# Nanobody side chains against a bacterial acyl carrier protein

Target, a bacterial acyl carrier protein: MADIETRVKEIIAEQLKVDDVANVTNEASFIDDLGADSLDTVQLIMELESEFDIEIPDEESTKIKTVQDAIDFIKANAK

Starting nanobody (VHH): QVQLQESGGGLVQAGGSLRLSCAASGTTFRIPEMGWYRQAPGKERELVASILYFGGTNYADSVKGRFTISRDNAKNTVYLQMNSLKPEDTAVYYCAVLVLIDSRYGETEWYWGQGTQVTVSS

The predicted pose of the binder on its target:
């Protein structure tokens, strides 16, 4: 299994249709830098939940705005 | 299936305030976008304000600074606080929500409330 950072970046690139995964930098904002709209961000959160078999409460999901935020949350909560 | 329950309309004097509410039920998915539209007699329906799941907002120029949209994600409820109301704000106000109906393919559908009358007298 690829490490969490690699798996998270692959999911983000796929869901947000980023051609080159190298552009999915840790500092990138989903909305401001990667071009996500609201549907994209909702789908991304749900795909992360499915891939890592976790639940992300609404309070926590609205704080996940960058690639690093997603990595940090998954590392703290993944089984 | 998805149901919208609107409330808060009515008759108010110019300069007054009203607060609209709309609760969405019948979906377990997060709602990517919620909003309020209005239609005055003889006019096309127009966006008043919208709000995204993550909090981004959009307002019609005619209501900026006077109206505030907000949402409660836990209750799937959207609100419109309308201050400094003018006779020109008189319209039927419709709640609208974009609902995810197929998470695998990202398929969505807009659902509309029945509308609530707002009347601002001079």
């Amino acid at each position: 299994m690829a490490d969490i950072e690699t798996r998270v970046k692959e999911i983000i690139a796929e869901q947000l249709k980023v051609d080159d995964v190298a552009n999915v930098t840790n500092e990138a904002s989903f909305i401001d830098d990667l071009g996500a709209d609201s549907l994209d961000t909702v789908q991304l959160i749900m795909e992360l939940e499915s891939e890592f078999d976790i639940e992300i409460p609404d309070e926590e999901s609205t704080k996940i705005k960058t690639v690093q935020d997603a990595i940090d949350f998954i590392k703290a909560n993944a089984k | 299936q998805v149901q919208l329950q609107e409330s808060g309309g009515g008759l108010v004097q110019a300069g007054g305030s009203l607060r609209l509410s709309c609760a969405a039920s019948g979906t377990t998915f997060r709602i990517p976008e919620m909003g309020w539209y209005r239609q005055a007699p003889g006019k096309e329906r127009e966006l008043v304000a919208s709000i995204l799941y993550f909090g981004g907002t959009n307002y019609a120029d005619s209501v900026k600074g006077r109206f505030t949209i907000s949402r409660d994600n836990a209750k799937n409820t959207v609100y419109l606080q309308m201050n400094s109301l003018k006779p020109e704000d008189t319209a039927v106000y419709y709640c609208a929500v974009l609902v995810l109906i197929d998470s695998r393919y990202g398929e969505t559908e807009w659902y509309w409330g029945q509308g609530t009358q707002v009347t601002v007298s001079s």

The site is largely helical. The target's Leu39, Val42, Ile45 and Met46 offer a hydrophobic surface, accompanied by polar Ser38, Thr41, Gln43, Ser61 and Thr62 and acidic Glu49 and Asp58. Loop residues Ile56, Ile64 and Lys65 also border it. Numbering runs sequentially along each chain and follows no antibody scheme.

All structures here are models, and every verdict on binding is a prediction drawn from a computed interface score, with nothing measured. Each mutant is made from and compared with the parent sequence, the best design up to that point. Replacements are always in the nanobody.

## CDR2 and the CDR3 edge

Phe54→Lys, in CDR2, is predicted to bind worse. Phe54 packs against the target's Thr41, Ile45, Ser61 and Thr62, whereas the lysine mutant cannot be placed reliably. A positive charge may be a poor match for this uncharged patch, even on an acidic protein. The parent sequence stays.

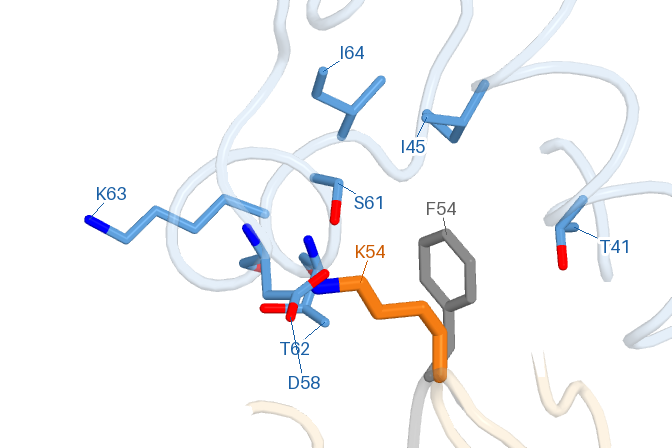
Phe54→Lys laid onto the parent's pose near target Thr41, Ile45, Ser61 and Thr62, with the old side chain gray, the new one orange and target residues blue. Throughout, dashed lines are the polar contacts of just the one model drawn; only those that persist from model to model count as bonds in the text.

Phe54→Gln with Ser103→Ala in CDR3 is predicted to bind better. Gln54 keeps only the ring's contact with target Thr62. Ser103 merely grazes target Gln43 and Met46, while Ala103 hydrogen-bonds to Gln43 through its backbone. A neutral amide plausibly suits the hydroxyl-rich surroundings of position 54, but either replacement could account for the gain. Both enter the parent sequence.

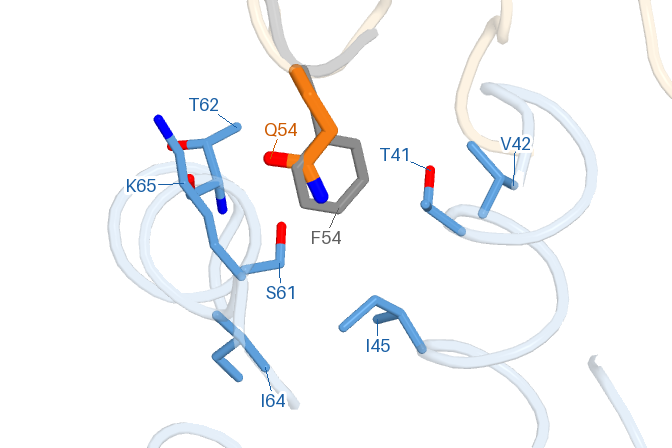
Phe54→Gln beside target Thr41, Ile45, Ser61, Thr62 and Ile64.

Asp102→Gly with Ala103→Ser is far inferior by the score. Neither aspartate nor glycine at 102 holds a steady contact with the target. Restoring serine loses the backbone bond to target Gln43, and the nanobody's Tyr53 stops packing on target Asp58. Glycine may loosen CDR3, or alanine may favor a useful loop shape. Neither replacement is kept.

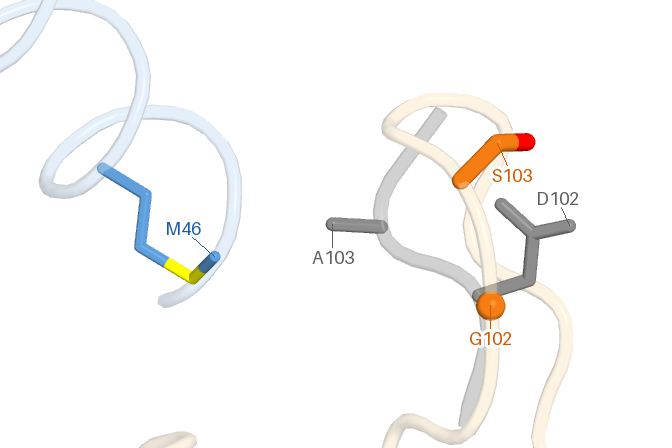
Asp102→Gly and Ala103→Ser, shown with target Met46.

Leu100→Tyr with Gly106→Asn, also in CDR3, is predicted to bind much worse. In the parent sequence, Leu100 rests on target Met46 and Gly106 skims target Leu39 and Gln43. The mutant has no dependable pose. Both replacements add bulk and polarity near a hydrophobic surface, which may disturb the loop's fit, and the pair is dropped.

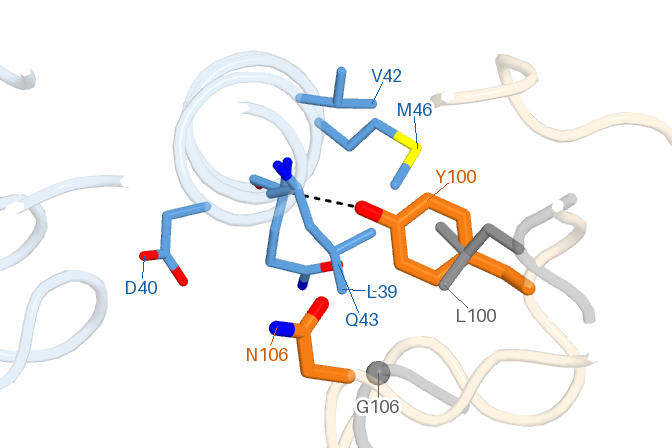
Leu100→Tyr and Gly106→Asn near target Leu39, Val42, Gln43 and Met46.

## The acidic patch and the surface around target Ser38

Arg30→Lys in CDR1 with Leu52→Tyr in CDR2 is predicted to bind much worse. Arg30 lies against target Val42, forms salt bridges with Glu49 and Asp58, and hydrogen-bonds to the Ile56 backbone. Lysine retains the Asp58 and Ile56 links, but loses Glu49 and packs on Ile45 instead of Val42. Arginine's broad guanidinium group probably spans the acids better than a single ammonium group can.

Tyr52 touches target Ser38, as leucine does. Elsewhere, the nanobody's Pro32 and Gln54 stop packing on target Ser38 and Thr62, respectively, while its Tyr53 gains packing on Ser61. The larger residue at 52 may therefore share the blame, and the parent sequence is retained.

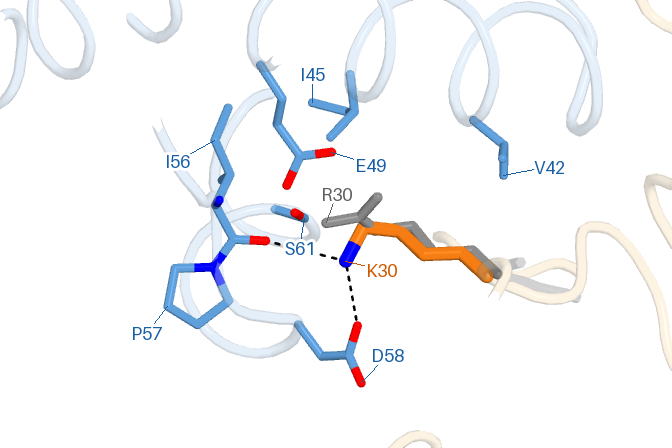
Arg30→Lys among target Val42, Ile45, Glu49, Ile56 and Asp58.

Leu52→Thr with Leu98→Met in CDR3 is superior by the score. Thr52 still packs on target Ser38, and Met98 brushes Ser38 and Leu39, where Leu98 has no stable contact. The nanobody also gives up Pro32's backbone bond to Ser38 and Gln54's packing on target Thr62, so the contacts do not readily explain the gain. Small, polar threonine may be a more comfortable neighbor for serine. Both replacements are carried forward.

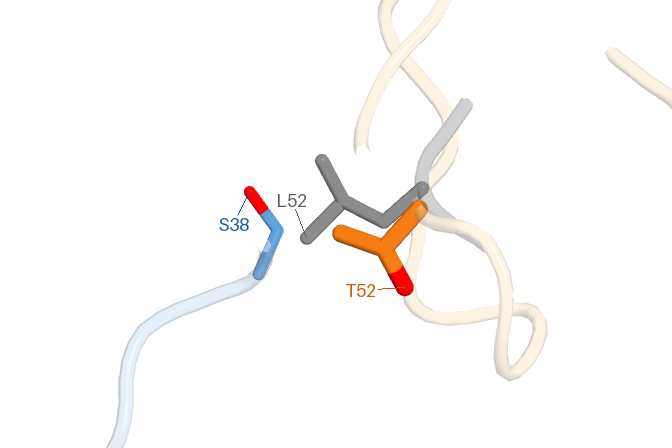
Leu52→Thr next to target Ser38.

## Across the helical face

Tyr53→Asp in CDR2 with Leu100→Gln is far inferior by the score. Tyr53 packs on target Val42, Asp58 and Ser61 and hydrogen-bonds to Asp58, while Leu100 contacts Met46. No reliable pose emerges for the mutant. Aspartate would bring a negative charge toward Asp58, and glutamine would make a hydrophobic contact polar. Either could be costly, and both are discarded.

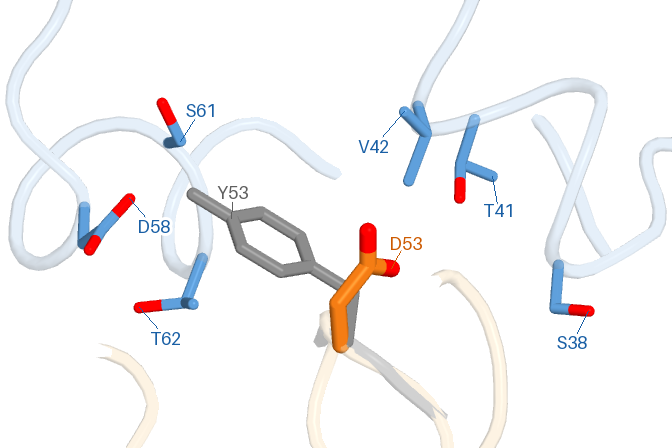
Tyr53→Asp laid onto the parent's pose near target Val42, Asp58, Ser61 and Thr62.

Phe29→Tyr with Pro32→Ile, both in CDR1, is predicted to bind much worse. Phe29 packs on target Met46, but tyrosine makes no lasting contact. Ile32 covers the same target residues as proline: Ser38, Leu39 and Val42. In CDR3, Ala103 gains contact with Met46, while Leu100 loses it and Thr108 leaves Leu39. The added hydroxyl or the loss of proline's rigidity may shift how the nanobody sits. The parent sequence stands.

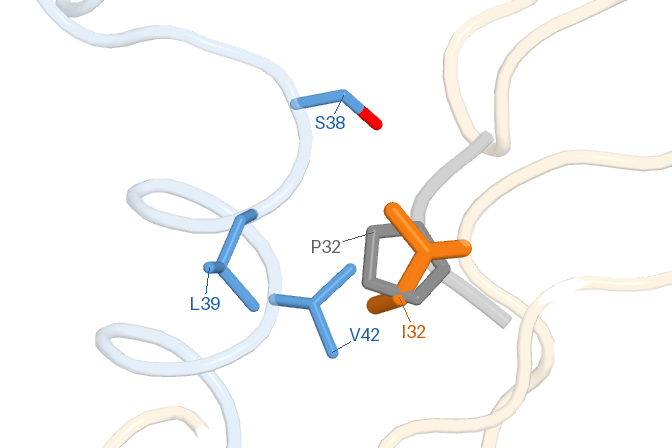
Pro32→Ile against target Ser38, Leu39 and Val42.

Glu33→Met alone, in CDR1, is predicted to bind much worse. Glu33 hydrogen-bonds to target Ser38 in the parent sequence, and the mutant's placement is uncertain. Methionine has a similar reach but is a poor hydrogen-bond acceptor, suggesting that this polar link helps position the nanobody. Glutamate stays.

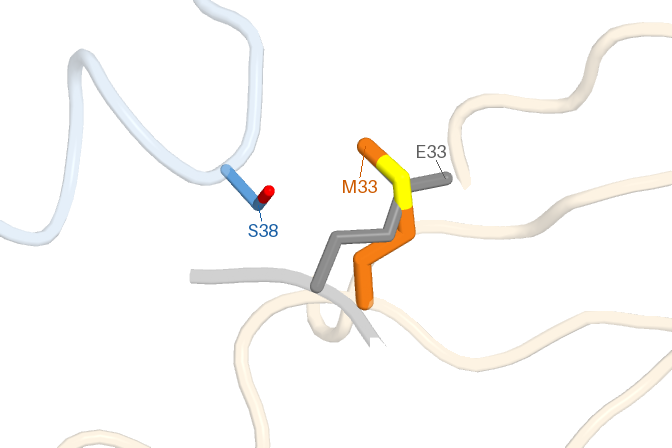
Glu33→Met beside target Ser38.

Leu100→Ile is predicted to bind better. The side chain's packing partner changes from target Met46 to Leu39. The two isomers are alike in size and hydrophobic character, so the gain probably comes from shape, with branching nearer the backbone fitting this surface more closely. Ile100 joins the parent sequence.

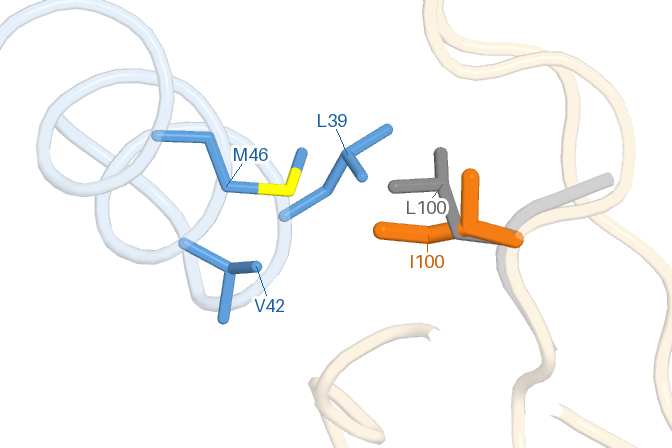
Leu100→Ile among target Leu39, Val42 and Met46.

## CDR2 at target Asp58 and Ser61, CDR3 at target Leu39

Tyr53→Trp with Gln54→His is far inferior by the score. In the current parent sequence, Gln54 hydrogen-bonds to the backbone of target Ser61 and Ile64, next to Tyr53's contacts with Val42, Asp58 and Ser61. The mutant finds no settled pose. Tryptophan is bulkier and lacks the hydroxyl, and histidine may not reproduce the geometry of glutamine's flexible amide. Neither is adopted.

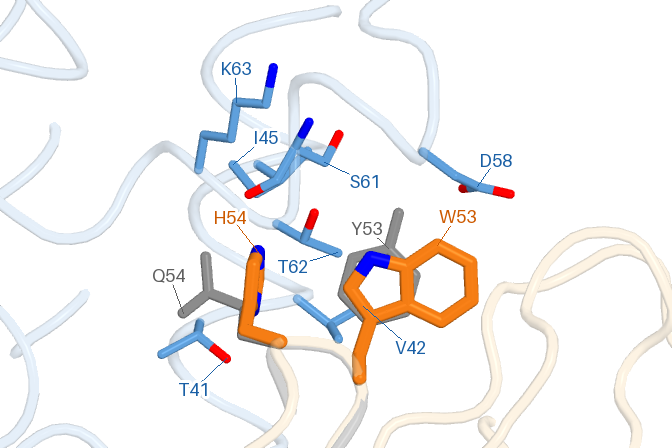
Tyr53→Trp and Gln54→His laid onto the parent's pose near target Val42, Asp58, Ser61 and Thr62.

Gln54→Lys with Met98→Leu is predicted to bind much worse. With no trustworthy pose, neither Gln54's bonds to the target backbone nor Met98's light touch on target Ser38 and Leu39 has a visible substitute. Lysine donates hydrogen bonds but cannot accept them, and it adds a charge. Its earlier result alone makes it the likelier cause, although the reversion at 98 may contribute. The parent sequence is unchanged.

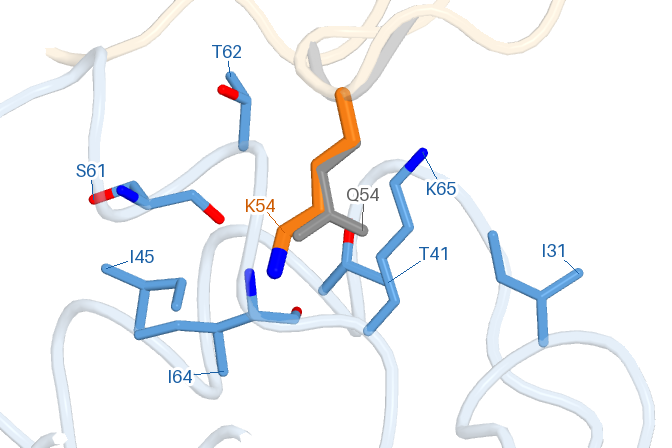
Gln54→Lys laid onto the parent's pose near target Thr41, Ser61, Thr62, Ile64 and Lys65.

Tyr53→His with Gly106→Leu is predicted to bind much worse. The parent's Tyr53 bonds to target Asp58 and its Gly106 lies just against Leu39 and Gln43, but the mutant cannot be positioned with confidence. Histidine may be too short to serve both target Val42 and Asp58, and leucine may restrict CDR3. The pair is set aside.

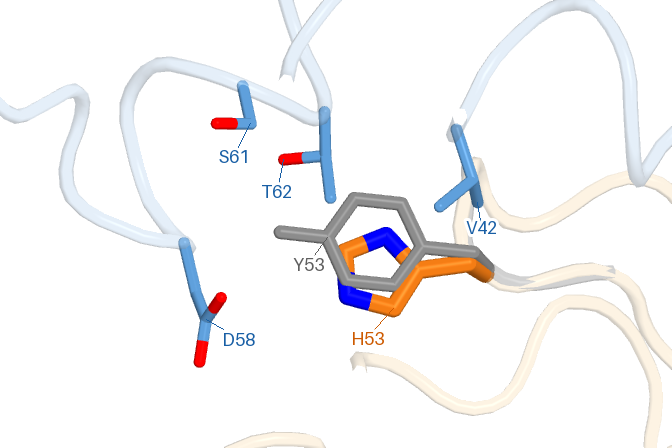
Tyr53→His laid onto the parent's pose near target Val42, Asp58, Ser61 and Thr62.

Ile100→Val with Gly106→Leu is far inferior by the score. Valine, one carbon smaller, only grazes target Leu39, on which isoleucine packs. Leu106 packs against target Leu39 and Gln43 more fully than glycine does, yet this added contact brings no net benefit. The loop may need isoleucine's reach, glycine's backbone freedom, or both, and both stay.

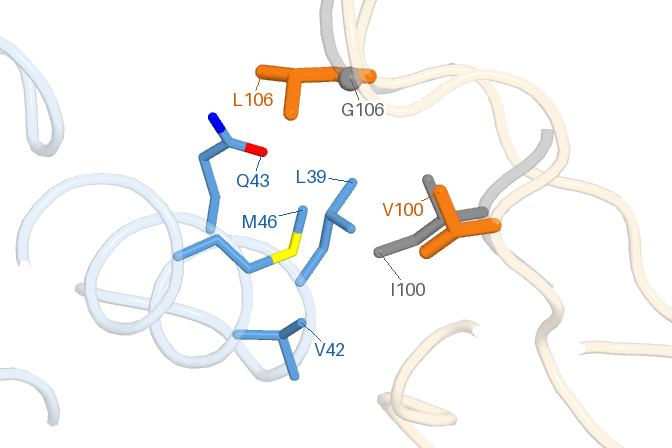
Ile100→Val and Gly106→Leu beside target Leu39, Val42, Gln43 and Met46.

Tyr53→Leu alone is predicted to bind much worse. Leucine keeps the contact with target Val42 but loses the packing on Asp58 and Ser61 and the hydrogen bond to Asp58. The neighboring Gln54 now rests on target Thr41 and no longer bonds to the Ser61 and Ile64 backbone. Tyrosine thus appears both to grip the target and to hold its neighbor in place, and it is retained.

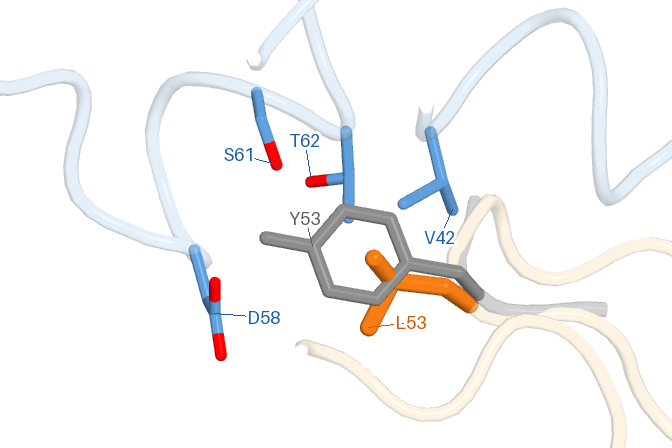
Tyr53→Leu near target Val42, Asp58, Ser61 and Thr62.

Pro32→Gln with Gln54→Tyr is predicted to bind much worse. The parent's Pro32 sits on target Ser38, Leu39 and Val42 and its Gln54 bonds to the target backbone, whereas the mutant yields no credible pose. Glutamine at 32 would put a flexible, polar group on a largely hydrophobic spot. Tyrosine at 54 cannot copy the amide's bonding, though phenylalanine's fit in the starting design argues against blaming a ring as such. Neither replacement is kept.

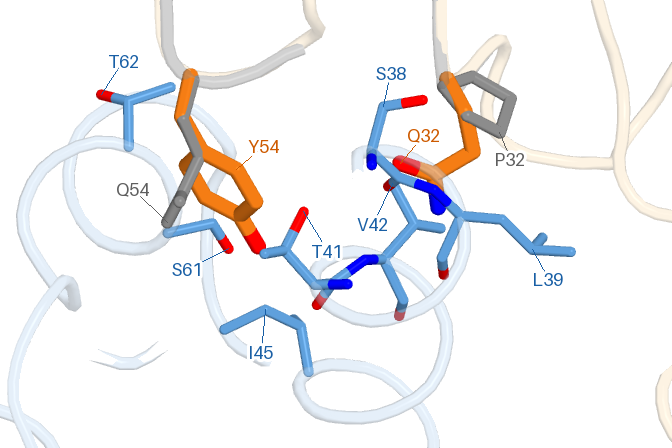
Pro32→Gln and Gln54→Tyr laid onto the parent's pose near target Ser38, Leu39, Val42, Ser61 and Thr62.

## What the target favors

The best design carries Leu52→Thr, Phe54→Gln, Leu98→Met, Leu100→Ile and Ser103→Ala. It is predicted to bind far better than the start, and its interface is modeled with confidence.

Final nanobody: QVQLQESGGGLVQAGGSLRLSCAASGTTFRIPEMGWYRQAPGKERELVASITYQGGTNYADSVKGRFTISRDNAKNTVYLQMNSLKPEDTAVYYCAVMVIIDARYGETEWYWGQGTQVTVSS

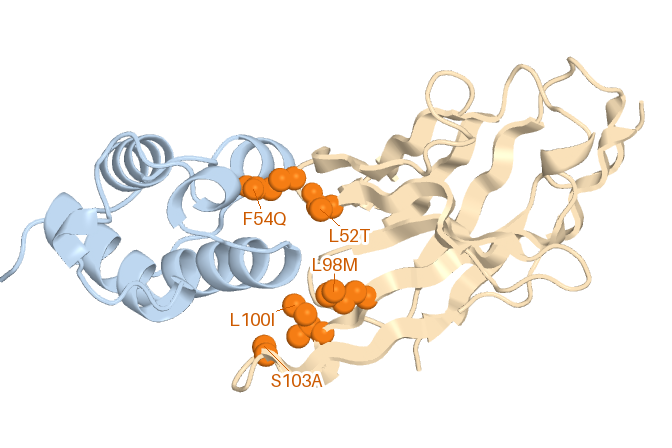
The whole final complex, with the target pale blue, the nanobody pale orange and side chains that differ from the start as orange spheres.

The predictions favor hydrophobic packing on target Leu39 and Val42, bordered by well-placed polar groups. In CDR1, that means arginine at 30 to bridge target Glu49 and Asp58, compact proline at 32, and a hydrogen-bond acceptor, glutamate, at 33 for target Ser38. In CDR2, they favor small threonine at 52, tyrosine's ring and hydroxyl at 53, and a neutral amide at 54 for the target's Ser61 and Ile64 backbone. In CDR3, isoleucine at 100 packs on target Leu39 along with Thr108, while framework Asn73 rests on target Asp58.

The evidence is clearest for Glu33, Tyr53 and Ile100, each tested by a single replacement. The preferences at 30, 32, 52, 98 and 103, and for glutamine at 54, rest on paired changes. The predictions disfavor lysine at 54, methionine at 33 and every alternative tried at 53. With less certainty, they also disfavor aromatic, polar or smaller residues at 100, and filling out Gly106 simply to gain contact.